Changes to a minibinder against a NifU-family FeS assembly protein

Target, a NifU-family SUF system FeS assembly protein from Coriobacteriia: MASIYTAALMEHNAHPDYKYQMDEPTCTHDGVNPSCGDELTLSLRLRGDRIEEAAFTGHGCAVSQAAADMMADLVTGETVGEARRLSGLYLDMIKGRPLTDEERADLDEAAELESIARMPARVKCAELAWRTLEKLLDQQLEKA

Starting binder, 80 residues: MDEEFERLLEEAIRGIRSEEDVEEAAERIKPFLRRAVEEDGRRETARMVNRALFDYTDGLPRRFRRLLRRRLRRIIRELQ

Modelled complex:
Amino acid sequence: MASIYTAALMEHNAHPDYKYQMDEPTCTHDGVNPSCGDELTLSLRLRGDRIEEAAFTGHGCAVSQAAADMMADLVTGETVGEARRLSGLYLDMIKGRPLTDEERADLDEAAELESIARMPARVKCAELAWRTLEKLLDQQLEKA
Amino acid sequence: MDEEFERLLEEAIRGIRSEEDVEEAAERIKPFLRRAVEEDGRRETARMVNRALFDYTDGLPRRFRRLLRRRLRRIIRELQ
Repeated sequence: MASIYTAALMEHNAHPDYKYQMDEPTCTHDGVNPSCGDELTLSLRLRGDRIEEAAFTGHGCAVSQAAADMMADLVTGETVGEARRLSGLYLDMIKGRPLTDEERADLDEAAELESIARMPARVKCAELAWRTLEKLLDQQLEKA
Repeated sequence: MDEEFERLLEEAIRGIRSEEDVEEAAERIKPFLRRAVEEDGRRETARMVNRALFDYTDGLPRRFRRLLRRRLRRIIRELQ
């Protein structure tokens, strides 16, 4: 059964915990997927090199919204460096690289989106939040 | 943030030395999470947990902090 509509995806889409407007973020960045019209704004509050809080707003398909909530959940509390490592793992997975058991454990619920590699029309939806995260973190590095 | 939760979390973190200890700590915290979800909802409870773990990280290696956070978040999502 290769359905992308797992219980985790449906729960993150129906009851997102990280979908809200953050008060006083350290940084924000918009993400747009022109292919399907998905839009999100990602906000982070950084303390030192760690992500104290992550939140997003926006609208889009179930895959993009669930992926954003999973991403925010996964990177909250992590260092910027770890968030970049997780982003690399996730994006490799979506492009079709098989994960090791350790890598799958590191991605937790987000690893359930692995089947998207076989669904070209959904790849951009699954990537949007993580691409937006990378842009946001690159923006912060340029300010240093 | 509830002073009861902070005390419970500090005690649970102090004892963690293995992944099994993380699971035991999460089970000790679960009754409080059930009450918090009933009173404040899942989103506010999750935010409280995230803030508390962020503030109380010095005594917990990153791997165990990550596991505990994810387990507590999973418990919250599974609660009614």

The site was largely acidic, including target Glu11, Asp17, Asp73, Glu78, Glu82 and Asp108. Beside these lay Tyr18, Tyr20 and a strand surface bearing Arg47, Arg50, Glu52 and Glu53. The binder faced it with its arginine-rich third and fourth helices. All structures and changes in binding described here were predicted, not measured. Each variant was compared with the parent, the best design up to that point.

1. N50Y+F54V+R74F was predicted to be deleterious. Binder Tyr50 exchanged a hydrogen bond to target Tyr18 for contact with Glu53, the smaller Val54 no longer reached target Arg47, and Phe74 gave up a salt bridge to target Asp108. The binder also moved on the site.

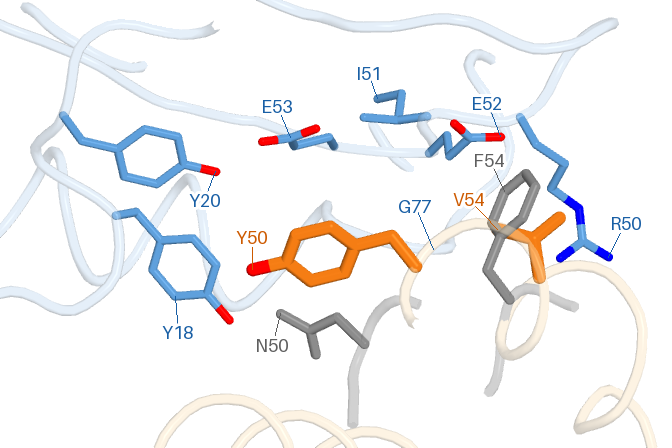
F54V and N50Y near target Tyr18, Arg50 and Glu53, with old side chains gray, new ones orange and target residues blue. Throughout, dashed lines are the polar contacts of just the one model drawn; the text goes by what most predictions agree on, which may be fewer bonds.

2. With K30R+R42P+A52V, computed binding went down. Of these positions, only 42 had contacted the target, through a salt bridge to Glu11. Proline removed that bridge and may also have strained helix 3.

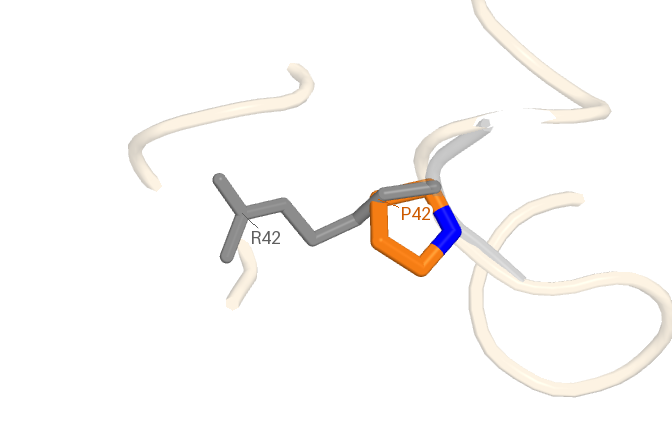
R42P, with the old binder laid onto the new pose and no target residue close enough to draw.

3. R47P+R62H+R77Y was predicted to be strongly deleterious. No reliable complex emerged. The changes removed the arginines that had paired with target Glu53 and Asp17, and put a proline within helix 3.

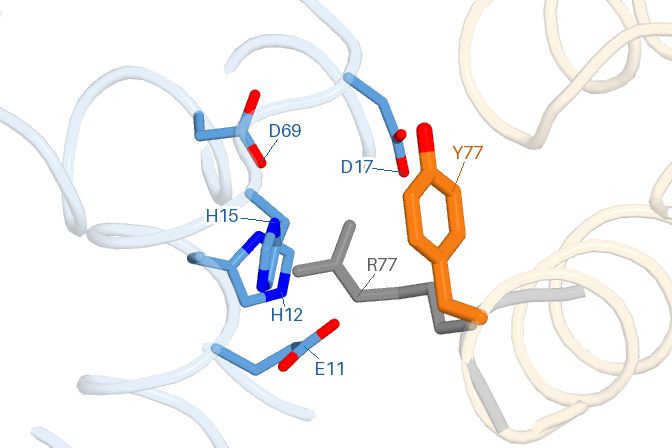
R77Y laid onto the parent's pose, near target Glu11, His12 and Asp17.

4. Computed binding fell sharply with R47Y+N50V+R62F. The binder shifted, and Phe62 lay against target Glu78, Leu86 and Asp106. That new contact apparently could not offset the loss of binder Arg47's salt bridge to target Glu53 and Asn50's hydrogen bond to target Tyr18.

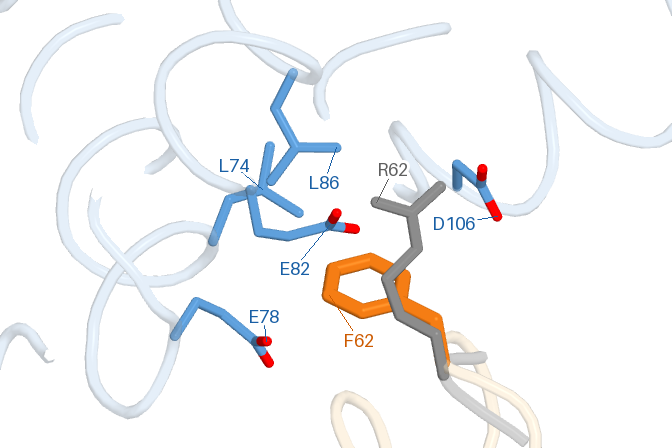
R62F near target Glu78, Leu86 and Asp106, with the old binder laid onto the new pose.

5. For R47I+F54E+R62Y, the prediction was strongly deleterious. The binder could not be placed with confidence. Isoleucine could not pair with target Glu53, while glutamate replaced the ring that had covered target Arg47, Arg50 and Glu52.

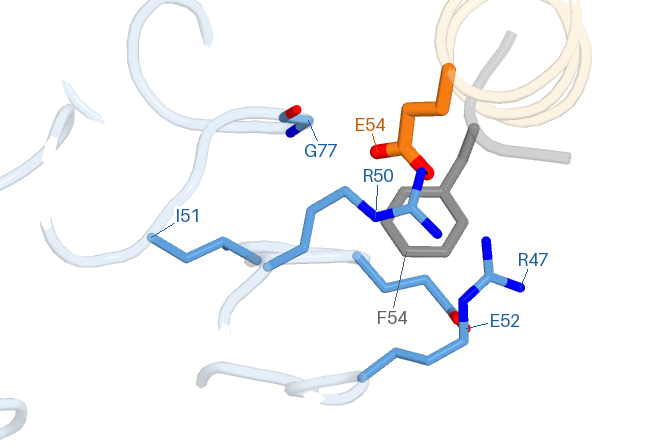
F54E beside target Arg47, Arg50 and Glu52.

6. D55K+R66M+R77E lowered computed binding. Binder Lys55 lost the salt bridge to target Arg47, and Met66 traded bridges to target Glu78, Glu82 and Asp106 for contact with Leu74 and Asp108. In the shifted complex, binder Glu77 sat near target Glu11 and Asp17, probably turning attraction into repulsion.

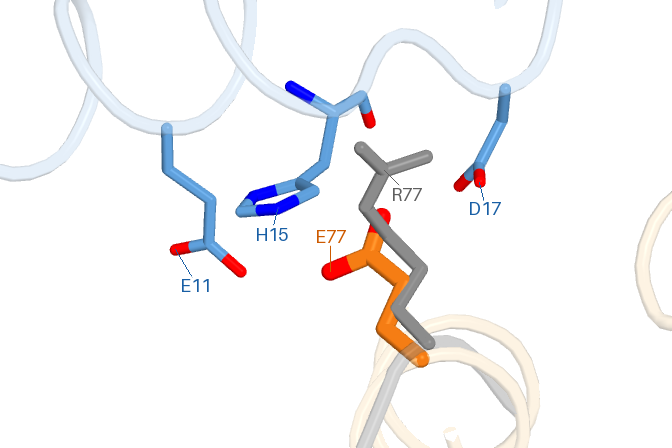
R77E near target Glu11 and Asp17, with the old binder laid onto the new pose.

7. F54Y+R66E+R69I sent computed binding far down. The binding position became uncertain. Binder Glu66 brought negative charge to a position that had faced acids, and Ile69 could not reproduce arginine's hydrogen bonds to target Tyr18, Asp73 and Thr76. The effect of the added hydroxyl at 54 could not be separated.

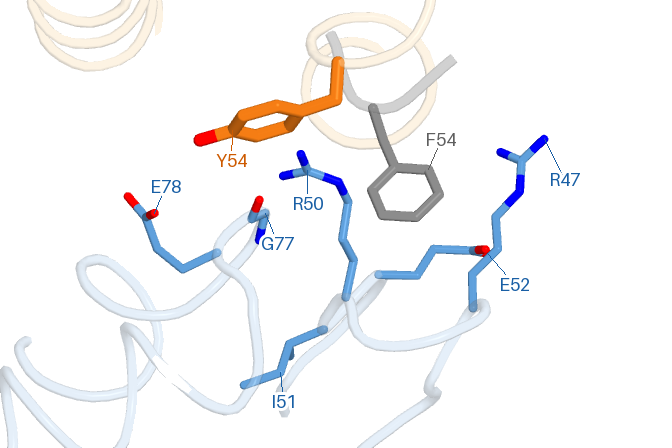
F54Y beside target Arg47, Arg50 and Glu52.

8. A strongly deleterious effect was predicted for R47W+R73K+R77H. Binder Trp47 lost hold of target Tyr20 and Glu53. Lys73 kept the salt bridge to target Asp73 but not to Asp17, and His77 also released Asp17, hydrogen-bonding to target Glu11 instead.

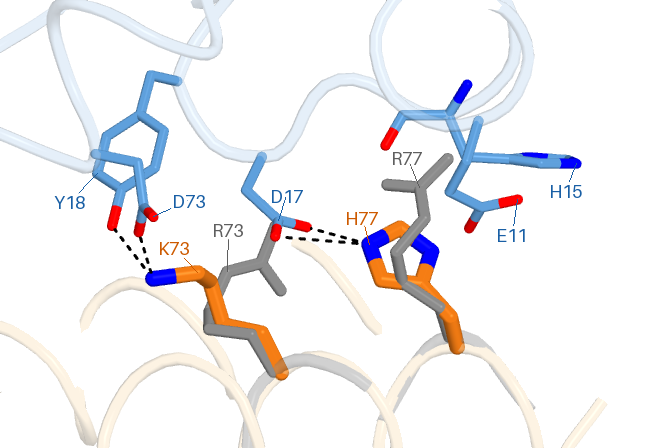
R77H and R73K near target Glu11, Asp17 and Asp73, with the old binder laid onto the new pose.

9. With R42Y+R65Y+R74L, computed binding dropped steeply. Tyr65 removed a positive charge near target Arg50, but only grazed Thr76 and Gly77. Any relief was apparently outweighed as binder positions 42 and 74 lost their bridges to target Glu11 and Asp108 and the binder moved.

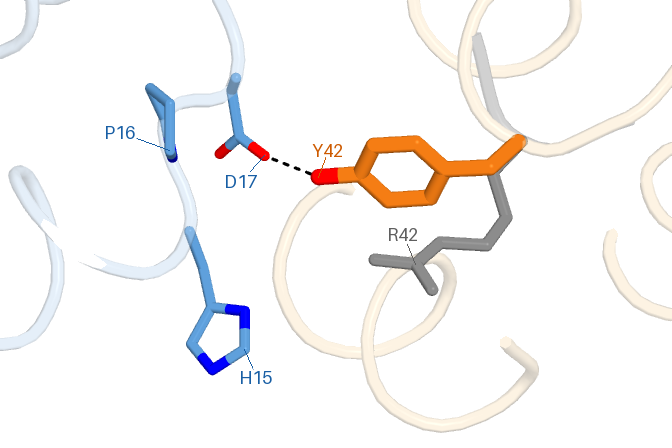
R42Y near target His15, Pro16 and Asp17, with the old binder laid onto the new pose.

10. R43F+R47E+T57R was predicted to be highly deleterious. No dependable arrangement was found. Phenylalanine could not replace binder Arg43's hydrogen bonds to the backbone of target Pro16 and Lys19, and binder Glu47 would be expected to repel target Glu53.

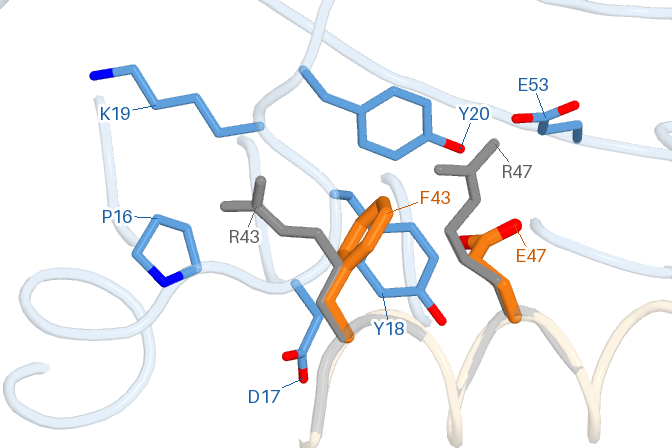
R43F and R47E laid onto the parent's pose, near target Pro16, Lys19 and Glu53.

11. V22G+A46F+R69K was predicted to be beneficial. Binder Phe46 reached target Asp17, which alanine had not. Lys69 kept the backbone hydrogen bonds to target Asp73 and Thr76, though it lost the bond to Tyr18 and the Asp73 salt bridge, while Gly22 made no lasting contact. Elsewhere, binder Asp58 and Arg65 gained bridges to target Arg50 and Glu78. The added contacts may have helped, but no change was isolated. This variant became the parent.

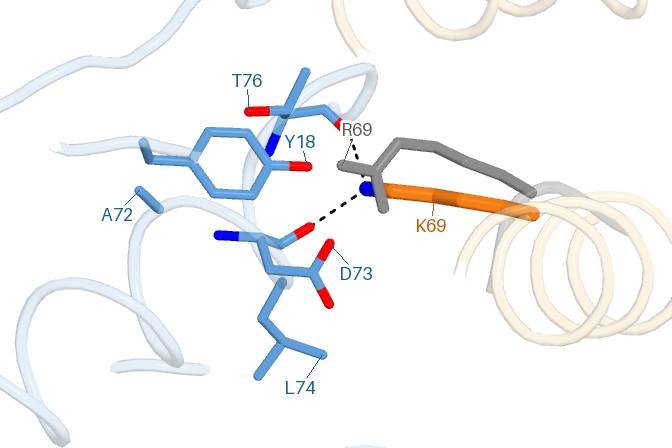
R69K beside target Tyr18, Asp73 and Thr76.

12. R42H+N50M+K69T greatly reduced computed binding. Binder His42 lost the bridges to target Glu11 and Asp17, and Met50 only brushed target Tyr18 and Thr76. Thr69 was probably too short to bond to the target backbone as lysine had, and the binder slid to another position.

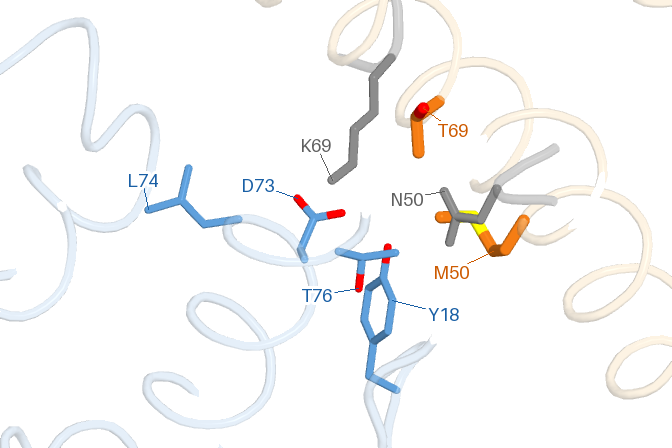
K69T and N50M near target Tyr18, Asp73 and Thr76.

13. Computed binding went down with R42L+R43M+R70A. Binder Met43 still touched target Tyr20 but lost the hydrogen bond to the Lys19 backbone. Leu42 and Ala70, both uncharged, gave up the salt bridges to target Glu11, Asp17 and Asp108.

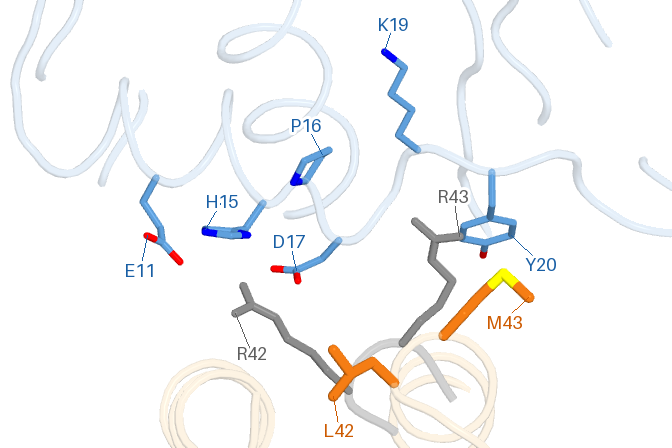
R43M and R42L near target Glu11, Asp17, Lys19 and Tyr20.

14. With E19G+I29L+F64Q, computed binding went up. None of these positions engaged the target steadily before or after, and binder Asp58 lost its bridge to target Arg50, so the contacts did not explain the result. An effect on the binder's own fold was possible. This variant became the parent, retaining the changes from variant 11.

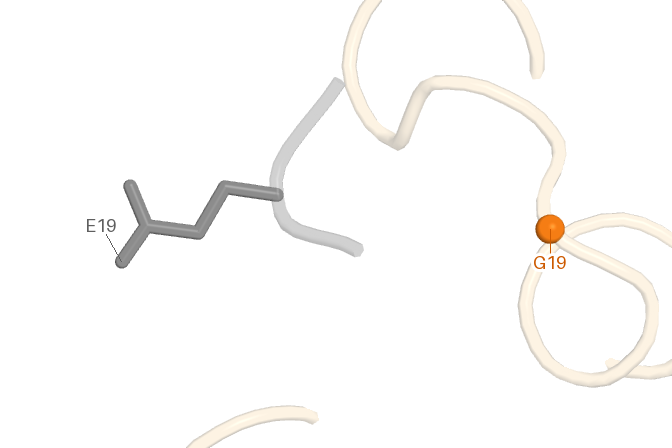
E19G, with the old binder laid onto the new pose and no target residue close enough to draw.

15. L9M+R43G+Y56K was predicted to be deleterious. Positions 9 and 56 made no persistent target contact. Gly43 lost arginine's contact with target Tyr20 and its backbone hydrogen bonds to Pro16 and Lys19, and may have loosened helix 3; nearby, binder Arg47 lost its bridge to target Glu53.

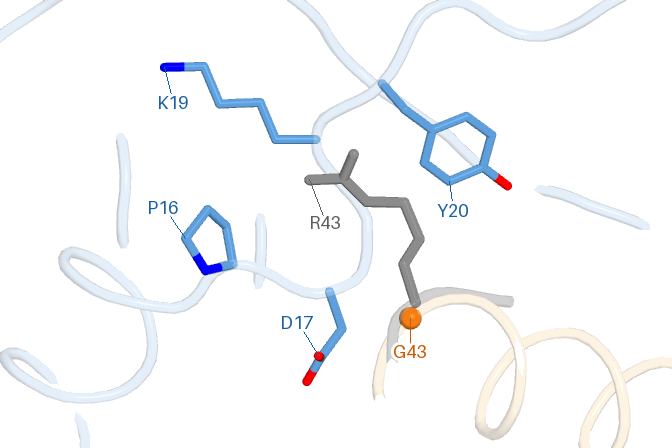
R43G near target Pro16, Lys19 and Tyr20.

16. F54D+R63T+R70N brought a large fall in computed binding. The modelled complex was unreliable. Aspartate lacked the broad face that binder Phe54 had laid across target Arg47, Arg50, Ile51 and Glu52, and Asn70 had no charge to pair with target Asp108.

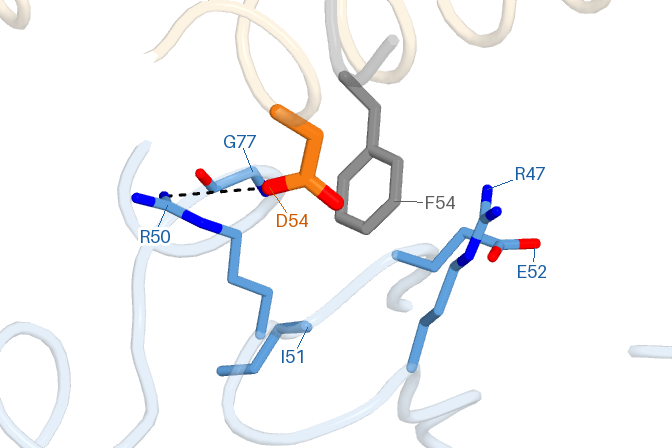
F54D beside target Arg47, Arg50, Ile51 and Glu52.

17. The prediction for F46L+F54K+R70V was strongly deleterious. The binder found no well-defined position. The changes removed the ring against target Asp17 and the arginine paired with target Asp108, while binder Lys54 would have put positive charge beside target Arg47 and Arg50.

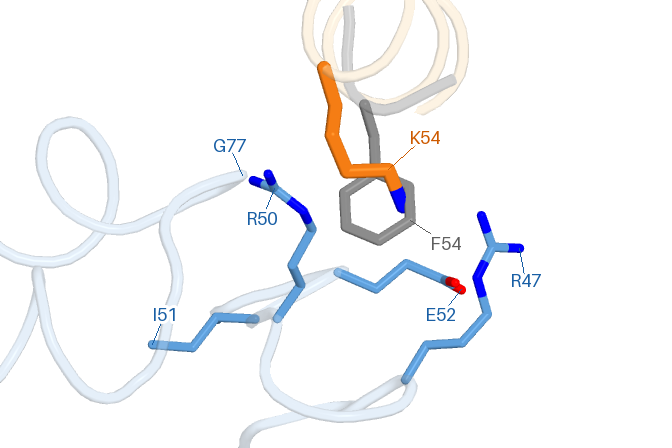
F54K beside target Arg47, Arg50 and Glu52.

18. Computed binding went far down with R43T+F54L+K69E. Although the binder shifted, Leu54 preserved much of the contact with the target's strands. Thr43, however, lost target Pro16, Lys19 and Tyr20, and Glu69 lost target Asp73 and Thr76, as expected when an acid replaces a positively charged hydrogen-bond donor.

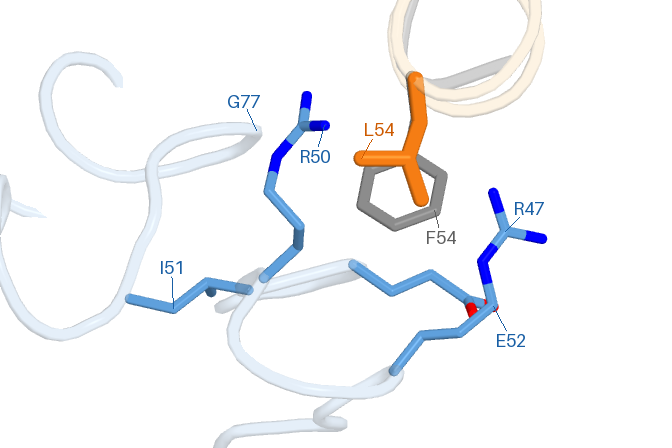
F54L beside target Arg47, Arg50, Glu52 and Gly77.

The best design was variant 14, carrying E19G+V22G+I29L+A46F+F64Q+R69K. Its predicted binding was far better than that of the start, and its interface was modelled with confidence.

Final sequence: MDEEFERLLEEAIRGIRSGEDGEEAAERLKPFLRRAVEEDGRRETFRMVNRALFDYTDGLPRRQRRLLKRRLRRIIRELQ

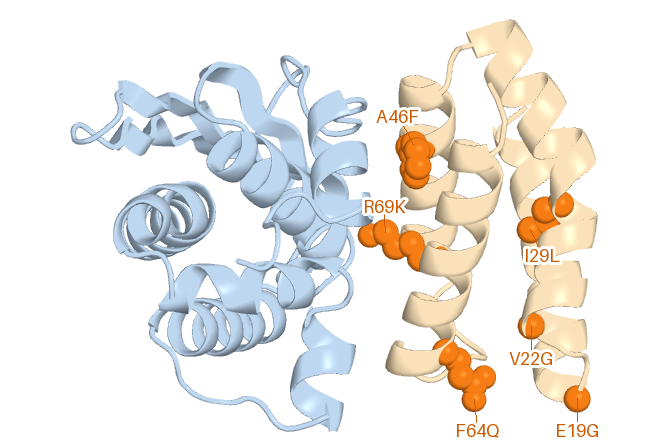
The final complex, with the target pale blue, the binder pale orange and side chains that differ from the start as orange spheres.

The predictions favored long, positively charged side chains facing the target's acids, although changes always came in groups and each preference is an inference. On helix 3, binder Arg42 paired with target Glu11 and Asp17, Arg43 bonded to the backbone of target Pro16 and Lys19, and Arg47 met target Tyr20 and Glu53. On helix 4, binder Arg66 engaged target Glu78, Glu82 and Asp106, while Arg70, Arg73 and Arg77 together covered target Asp108, Asp73, Glu109 and Glu11. Position 69 accepted lysine or arginine, both able to donate hydrogen bonds to the backbone of target Asp73 and Thr76.

Among these charges, the favored design had phenylalanine at 54 over the target's strands, another at 46 against target Asp17, Asn50 bonded to target Tyr18, and Asp55 paired with target Arg47. The predictions argued against acids at binder positions 47, 66, 69 and 77, charge of either sign at 54, proline in helix 3, and trading salt-bridging arginines for hydrophobic or short side chains.